# A nanobody against an AlpA family phage regulatory protein

The target, an AlpA family phage regulatory protein from Chryseobacterium: MQENRYMDLNSLIKYIPFTKATIYSKVNRNQIPFKKIGKKLIFSKEEIDRWIDEGGKMKKEVKIPVLVV

The starting nanobody: QVQLQESGGGLVQAGGSLRLSCAASGTTISTYEVGWYRQAPGKERELVAGIGSGGSTDYADSVKSRFTISRDNAKNTVYLQMNSLKPEDTAVYYCAAISAGYNVRLYWGQGTQVTVSS

Predicted complex (target, then binder):
Amino acid sequence: MQENRYMDLNSLIKYIPFTKATIYSKVNRNQIPFKKIGKKLIFSKEEIDRWIDEGGKMKKEVKIPVLVV
Amino acid sequence: QVQLQESGGGLVQAGGSLRLSCAASGTTISTYEVGWYRQAPGKERELVAGIGSGGSTDYADSVKSRFTISRDNAKNTVYLQMNSLKPEDTAVYYCAAISAGYNVRLYWGQGTQVTVSS
């Protein structure tokens, strides 16, 4: 576990140059991958890297057991 | 092709001032979130200051009130004014920019050395 796979907000702004204000705005608008544990925001390094690689696109797939048109 | 070029580093005595510039080419920096980072030998890279496209700013506690980040969109440049410099500010300073719109892209500069002697 030498790699830090999860980041809090302070670690995230050390990793990519968004301001905290911008990160909060993106979280509120669901425009950056995040998780909440209680009131704490955490960010997966892998998901953030992939999100950047994909140009910042959010993919929200709703899994439906049966396809309905 | 987007490039970031830092300038303004050098050798300065403690208590002195320097102004770093991060000039962008190949894009308009006005829509970017920009950060200044520094890394001293044997230390982790740390955020120094960041400026959002909307003008919000973040500062590391260690530089608060001494450093000021600013943006000049007409010159396509972001600045870091460093006052009251201390030997512990010695590091390579990097500019980083990330576009925050529809197409997110992250860019880093090559770095500029700042050395503060006592």

The site comprised target residues I13 to T22, K26, and a patch spanning W51, I52, G55 and G56. The binder's framework residues Y37 and L47 lay against target I13 to P17, CDR1 and CDR2 gathered around target T19, and CDR3 reached from target P17 to the W51 patch. Numbering runs sequentially along each chain, without an antibody scheme.

All structures and binding outcomes here were computed, and none was measured. Each round made replacements in the baseline, the best binder up to that point.

## Round 1: S56H + A97P

S56H + A97P likely made the binder far looser than the baseline. Binder S56 had hydrogen-bonded to target T19, while A97 grazed target P17. The variant could not be placed reliably, perhaps because histidine crowded T19 or proline distorted the base of CDR3.

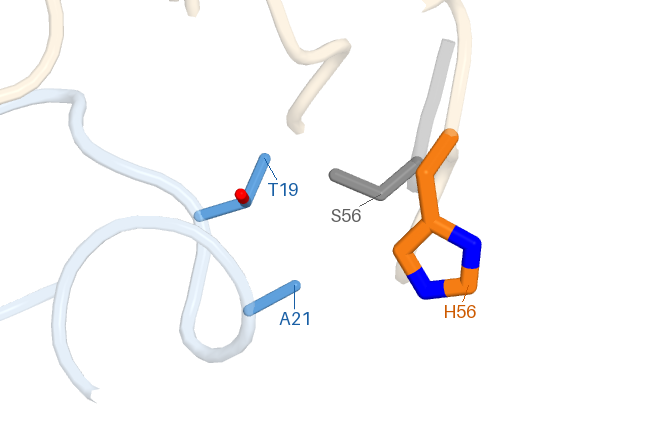
S56H, overlaid on the baseline's pose near target T19 and A21, with the old side chain gray, the new orange and target residues blue. Each close-up shows one of several predicted models, with close polar atoms joined by dashes; the discussion ignores those that don't recur across predictions.

## Round 2: D58E

D58E was predicted to reduce affinity. In CDR2, aspartate had rested against target T19 and K20 and hydrogen-bonded to the K20 backbone. Glutamate only brushed target I13, and the framework lost contacts with target I13 and K14, despite gains elsewhere. With charge unchanged, the extra length probably spoiled the fit.

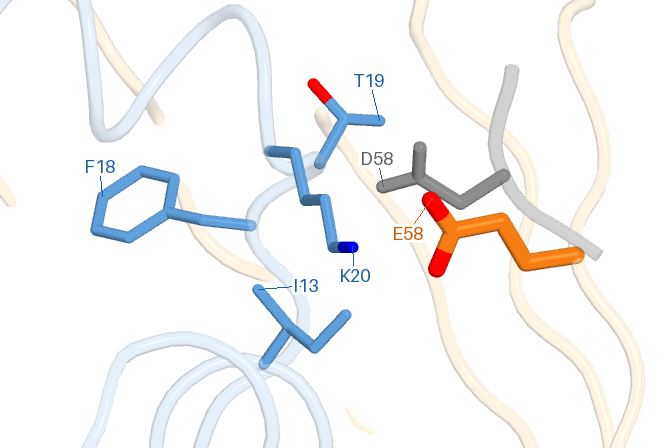
D58E with target I13, T19 and K20.

## Round 3: V104I

Introduced into the baseline, V104I produced essentially no change in predicted binding and was not kept. In CDR3, isoleucine preserved valine's contacts with target W51 and G56 and its backbone hydrogen bond to G55, though not its packing against G55. The extra carbon seemed tolerated but unrewarded.

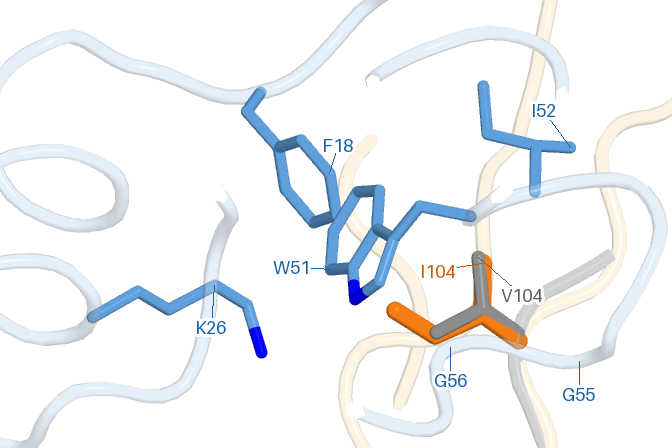
V104I with target W51, G55 and G56.

## Round 4: E33D + A100P

E33D + A100P gave a severely compromised predicted affinity. In CDR1, D33 lost the hydrogen bond to target T19's side chain but held those to its backbone and to T22. In CDR3, P100 retained the backbone bond to target K26. These modest changes did not explain so large a loss.

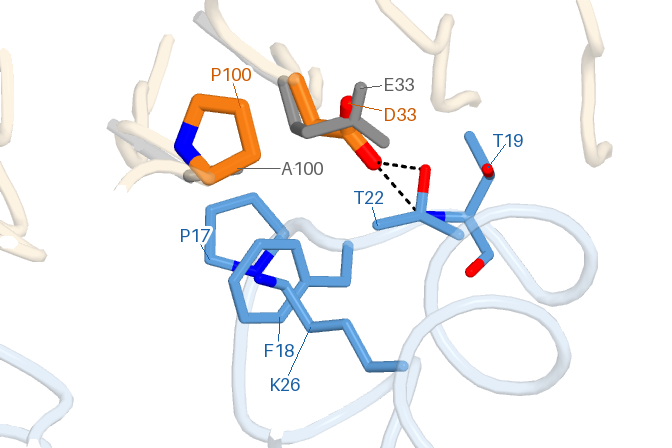
E33D + A100P with target T19, T22 and K26.

## Round 5: N103Y

Once N103Y was introduced, the nanobody was modelled as a much weaker binder. The CDR3 asparagine had only skimmed target G55, and with tyrosine no dependable binding arrangement emerged. The ring may have been too bulky for this turn.

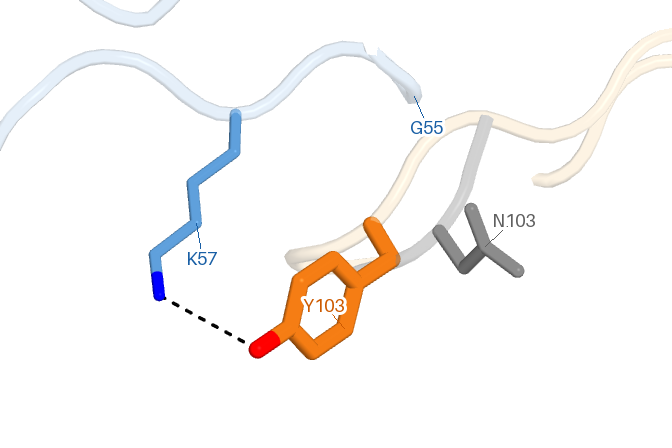
N103Y with target G55 and K57.

## Round 6: G52Y + A96L

G52Y + A96L likely loosened binding greatly. Binder G52 had lain just within reach of target T19, and A96 against target P17. Both replacements added bulk near the middle of the site, so crowding by either could explain why the complex became uncertain.

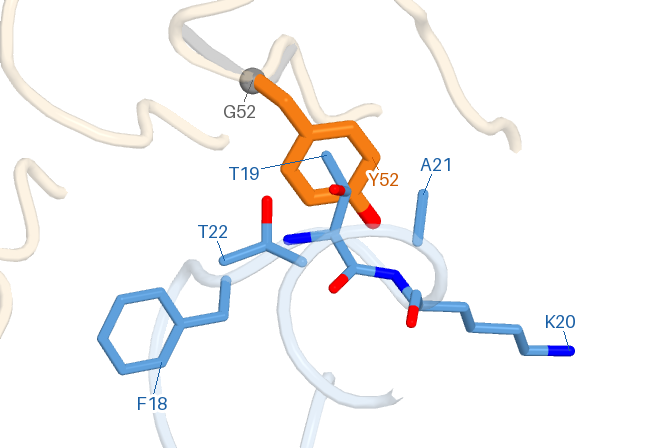
G52Y, overlaid on the baseline's pose near target F18, T19 and T22.

## Round 7: S56A + V104P

S56A + V104P was an affinity-reducing change in the prediction. Alanine lacked the hydroxyl that had bonded to target T19. P104 lay against target F18 and W51, its backbone bonding to target D53 instead of G55. The binder shifted, gaining contacts with target W51 and I52 but losing the bond from A100 to target K26. Either replacement could have been responsible.

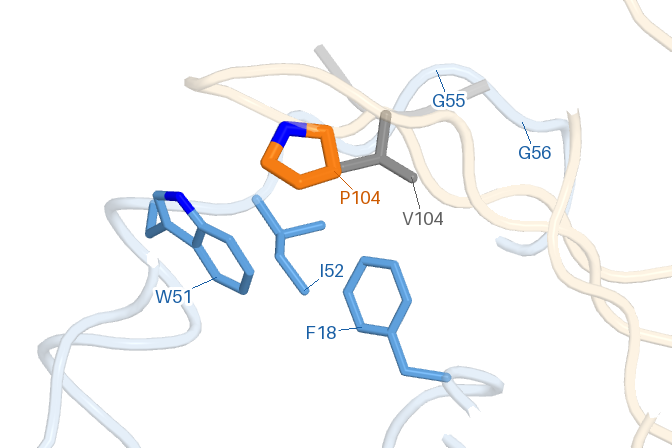
V104P with target F18, W51 and G55.

## Round 8: I98L + S99L

I98L + S99L produced a large loss in predicted binding, and no trustworthy complex. In CDR3, I98 had nestled against target P17 and F18, while S99 grazed F18. Leucine's different branching at 98, or its bulk at 99, may have disturbed this nonpolar fit.

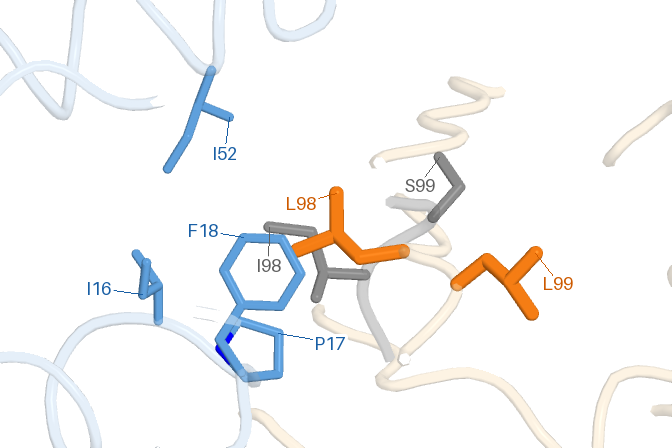
I98L + S99L with target P17 and F18.

## Round 9: S56T + A96S

With S56T + A96S, computed affinity was compromised. Threonine kept a hydroxyl yet lost the hydrogen bond to target T19, and nearby binder D58 let go of target T19 and K20. S96 still met target P17, and binder I98 gained target I16. The loosened CDR2 suggested that threonine's methyl interfered, although S56T was not tested alone.

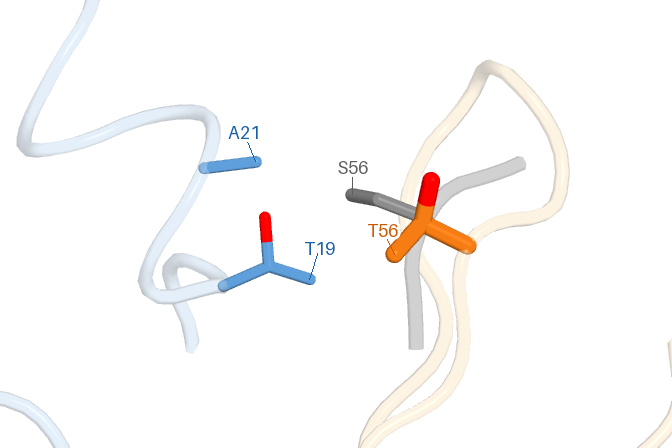
S56T with target T19 and A21.

## Round 10: G52P

G52P turned the nanobody into a far weaker predicted binder, with no settled position on the target. Glycine had made only glancing contact with target T19. Together with the tyrosine variant, this suggested that CDR2 needed glycine's small size or backbone freedom here.

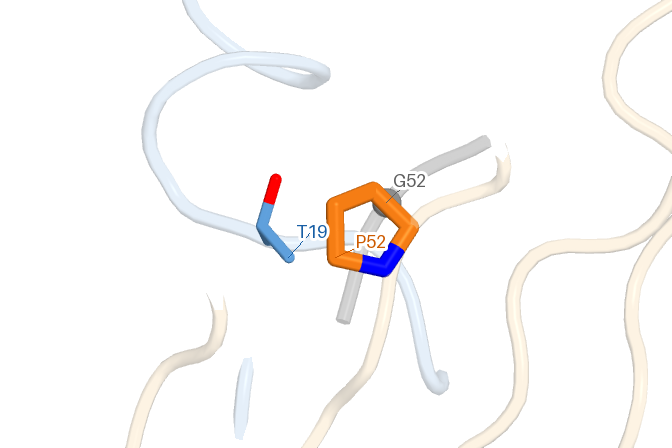
G52P with target T19.

## Round 11: E33L

E33L likely made the binder much looser, and its placement became unreliable. Glutamate had leaned on target F18 and T22 while hydrogen-bonding to T19, its backbone, and T22. Leucine's side chain could accept no hydrogen bonds, which probably left these polar groups unpartnered.

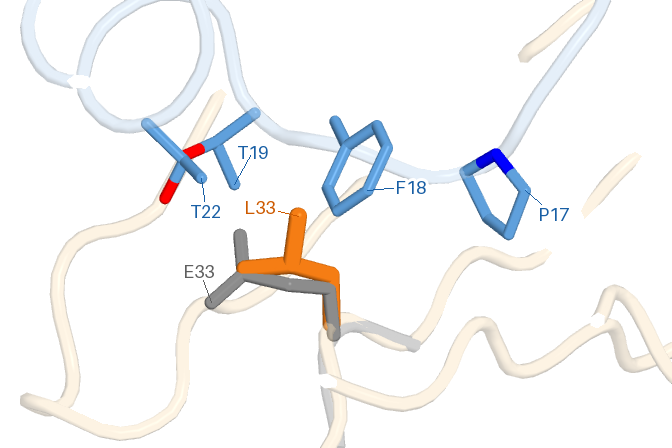
E33L, overlaid on the baseline's pose near target F18, T19 and T22.

## Round 12: Y102G + R105K

Y102G + R105K was predicted to enhance affinity and became the baseline. In CDR3, tyrosine had brushed target G55 and K57, whereas glycine brushed only G55. Neither arginine nor lysine at 105 engaged the target consistently. The contacts did not explain the gain. Glycine may have eased the loop's turn, but neither replacement was isolated.

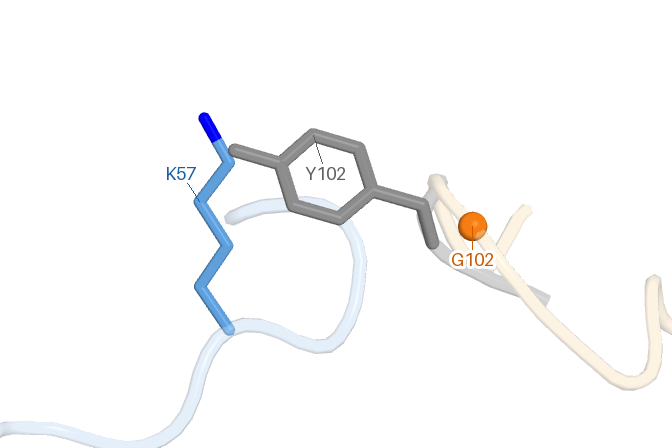
Y102G with target K57.

## Round 13: E33D

Introduced into the new baseline, E33D produced a gain in predicted binding and was carried forward. Aspartate gave up the hydrogen bond to target T19's side chain but kept those to its backbone and to T22, along with packing against F18 and T22. A shorter, less flexible carboxylate may have been easier to hold in place. This cast suspicion on A100P in round 4, although the baseline had since changed.

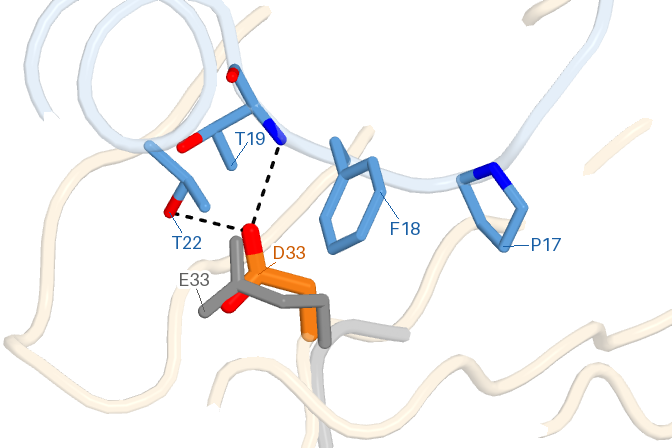
E33D with target F18, T19 and T22.

## Round 14: G50A + D58G

G50A + D58G gave a lower predicted affinity. In CDR2, A50 added only a faint contact with target P17, while G58 abandoned target T19 and K20. Binder D33 gained a hydrogen bond to T19. As in round 2, losing the aspartate's hold was a plausible cause, though G50A may have contributed.

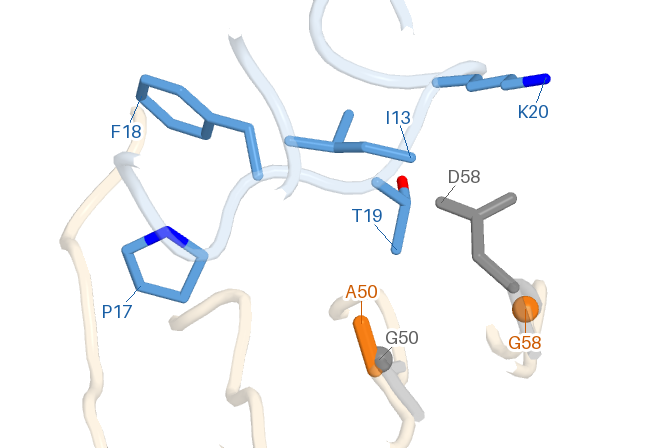
D58G + G50A with target P17, T19 and K20.

## Round 15: I98V + V104A

Once I98V + V104A was introduced, the binder was expected to be far weaker. V98 still met target P17 and F18. A104 touched target W51 and I52 but lost G55 and G56, including the backbone hydrogen bond. Trimming both side chains probably left the nonpolar surface underfilled.

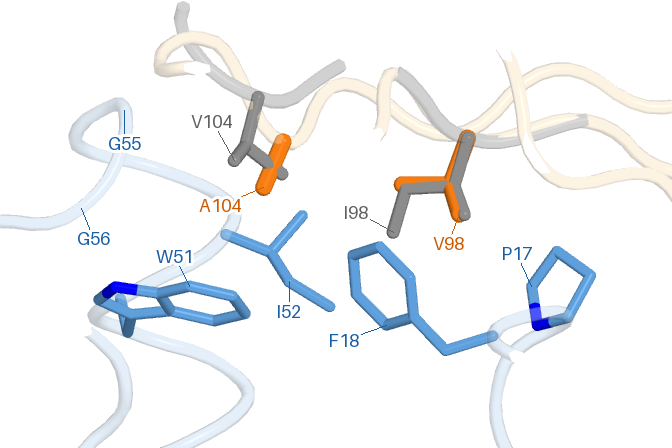
V104A + I98V with target P17, F18, W51 and G55.

## Round 16: I51T

I51T likely left the binder neither tighter nor looser, and was not kept. Both residues at this CDR2 position merely grazed target T19, so the change in polarity apparently mattered little.

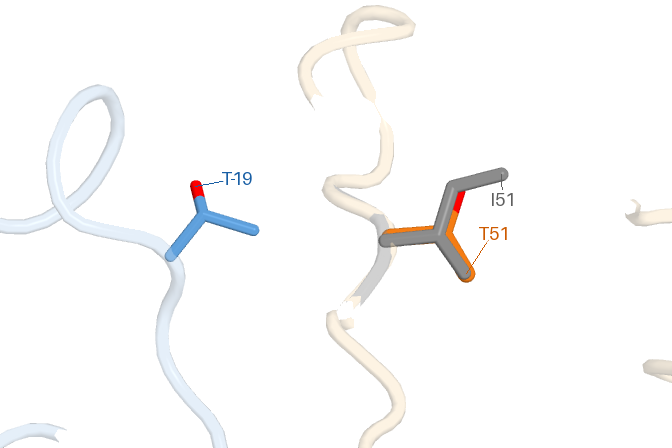
I51T with target T19.

## The final design

The best design carried E33D + Y102G + R105K and was predicted to bind far better than the starting nanobody, with a confidently modelled interface.

Its sequence: QVQLQESGGGLVQAGGSLRLSCAASGTTISTYDVGWYRQAPGKERELVAGIGSGGSTDYADSVKSRFTISRDNAKNTVYLQMNSLKPEDTAVYYCAAISAGGNVKLYWGQGTQVTVSS

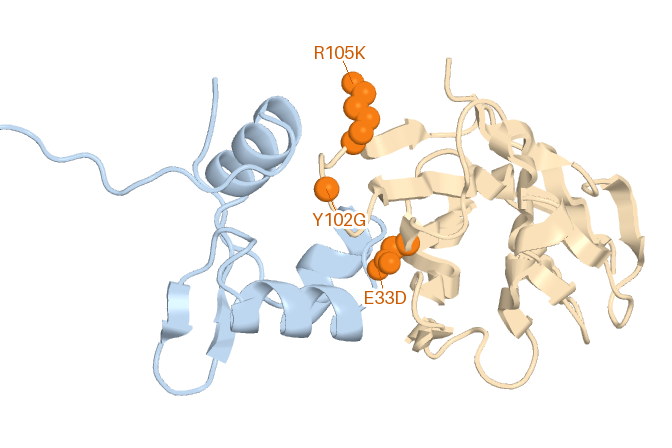
The final complex, with the target pale blue, the binder pale orange and side chains that differ from the start as orange spheres.

## What the target wanted

The predictions favored short polar side chains around target T19 to T22: aspartate at binder 33 for the T19 backbone and T22, aspartate at 58 for the K20 backbone and, less certainly, serine at 56 for T19.

Target P17, F18 and W51 appeared to suit closely fitted nonpolar partners: alanine at binder 96, isoleucine at 98, and valine or isoleucine at 104, whose backbone bonded to target G55. The untested Y37 and L47 covered the helix end at target I13 and K14. Away from the main contacts, glycine at binder 102 with lysine at 105 was favored as a pair.

The predictions disfavored leucine at binder 33, glutamate at 58, proline at 52, tyrosine at 103, and shrinking 98 and 104 together. Every variant that introduced a proline or an aromatic ring fared worse, though most carried a second replacement.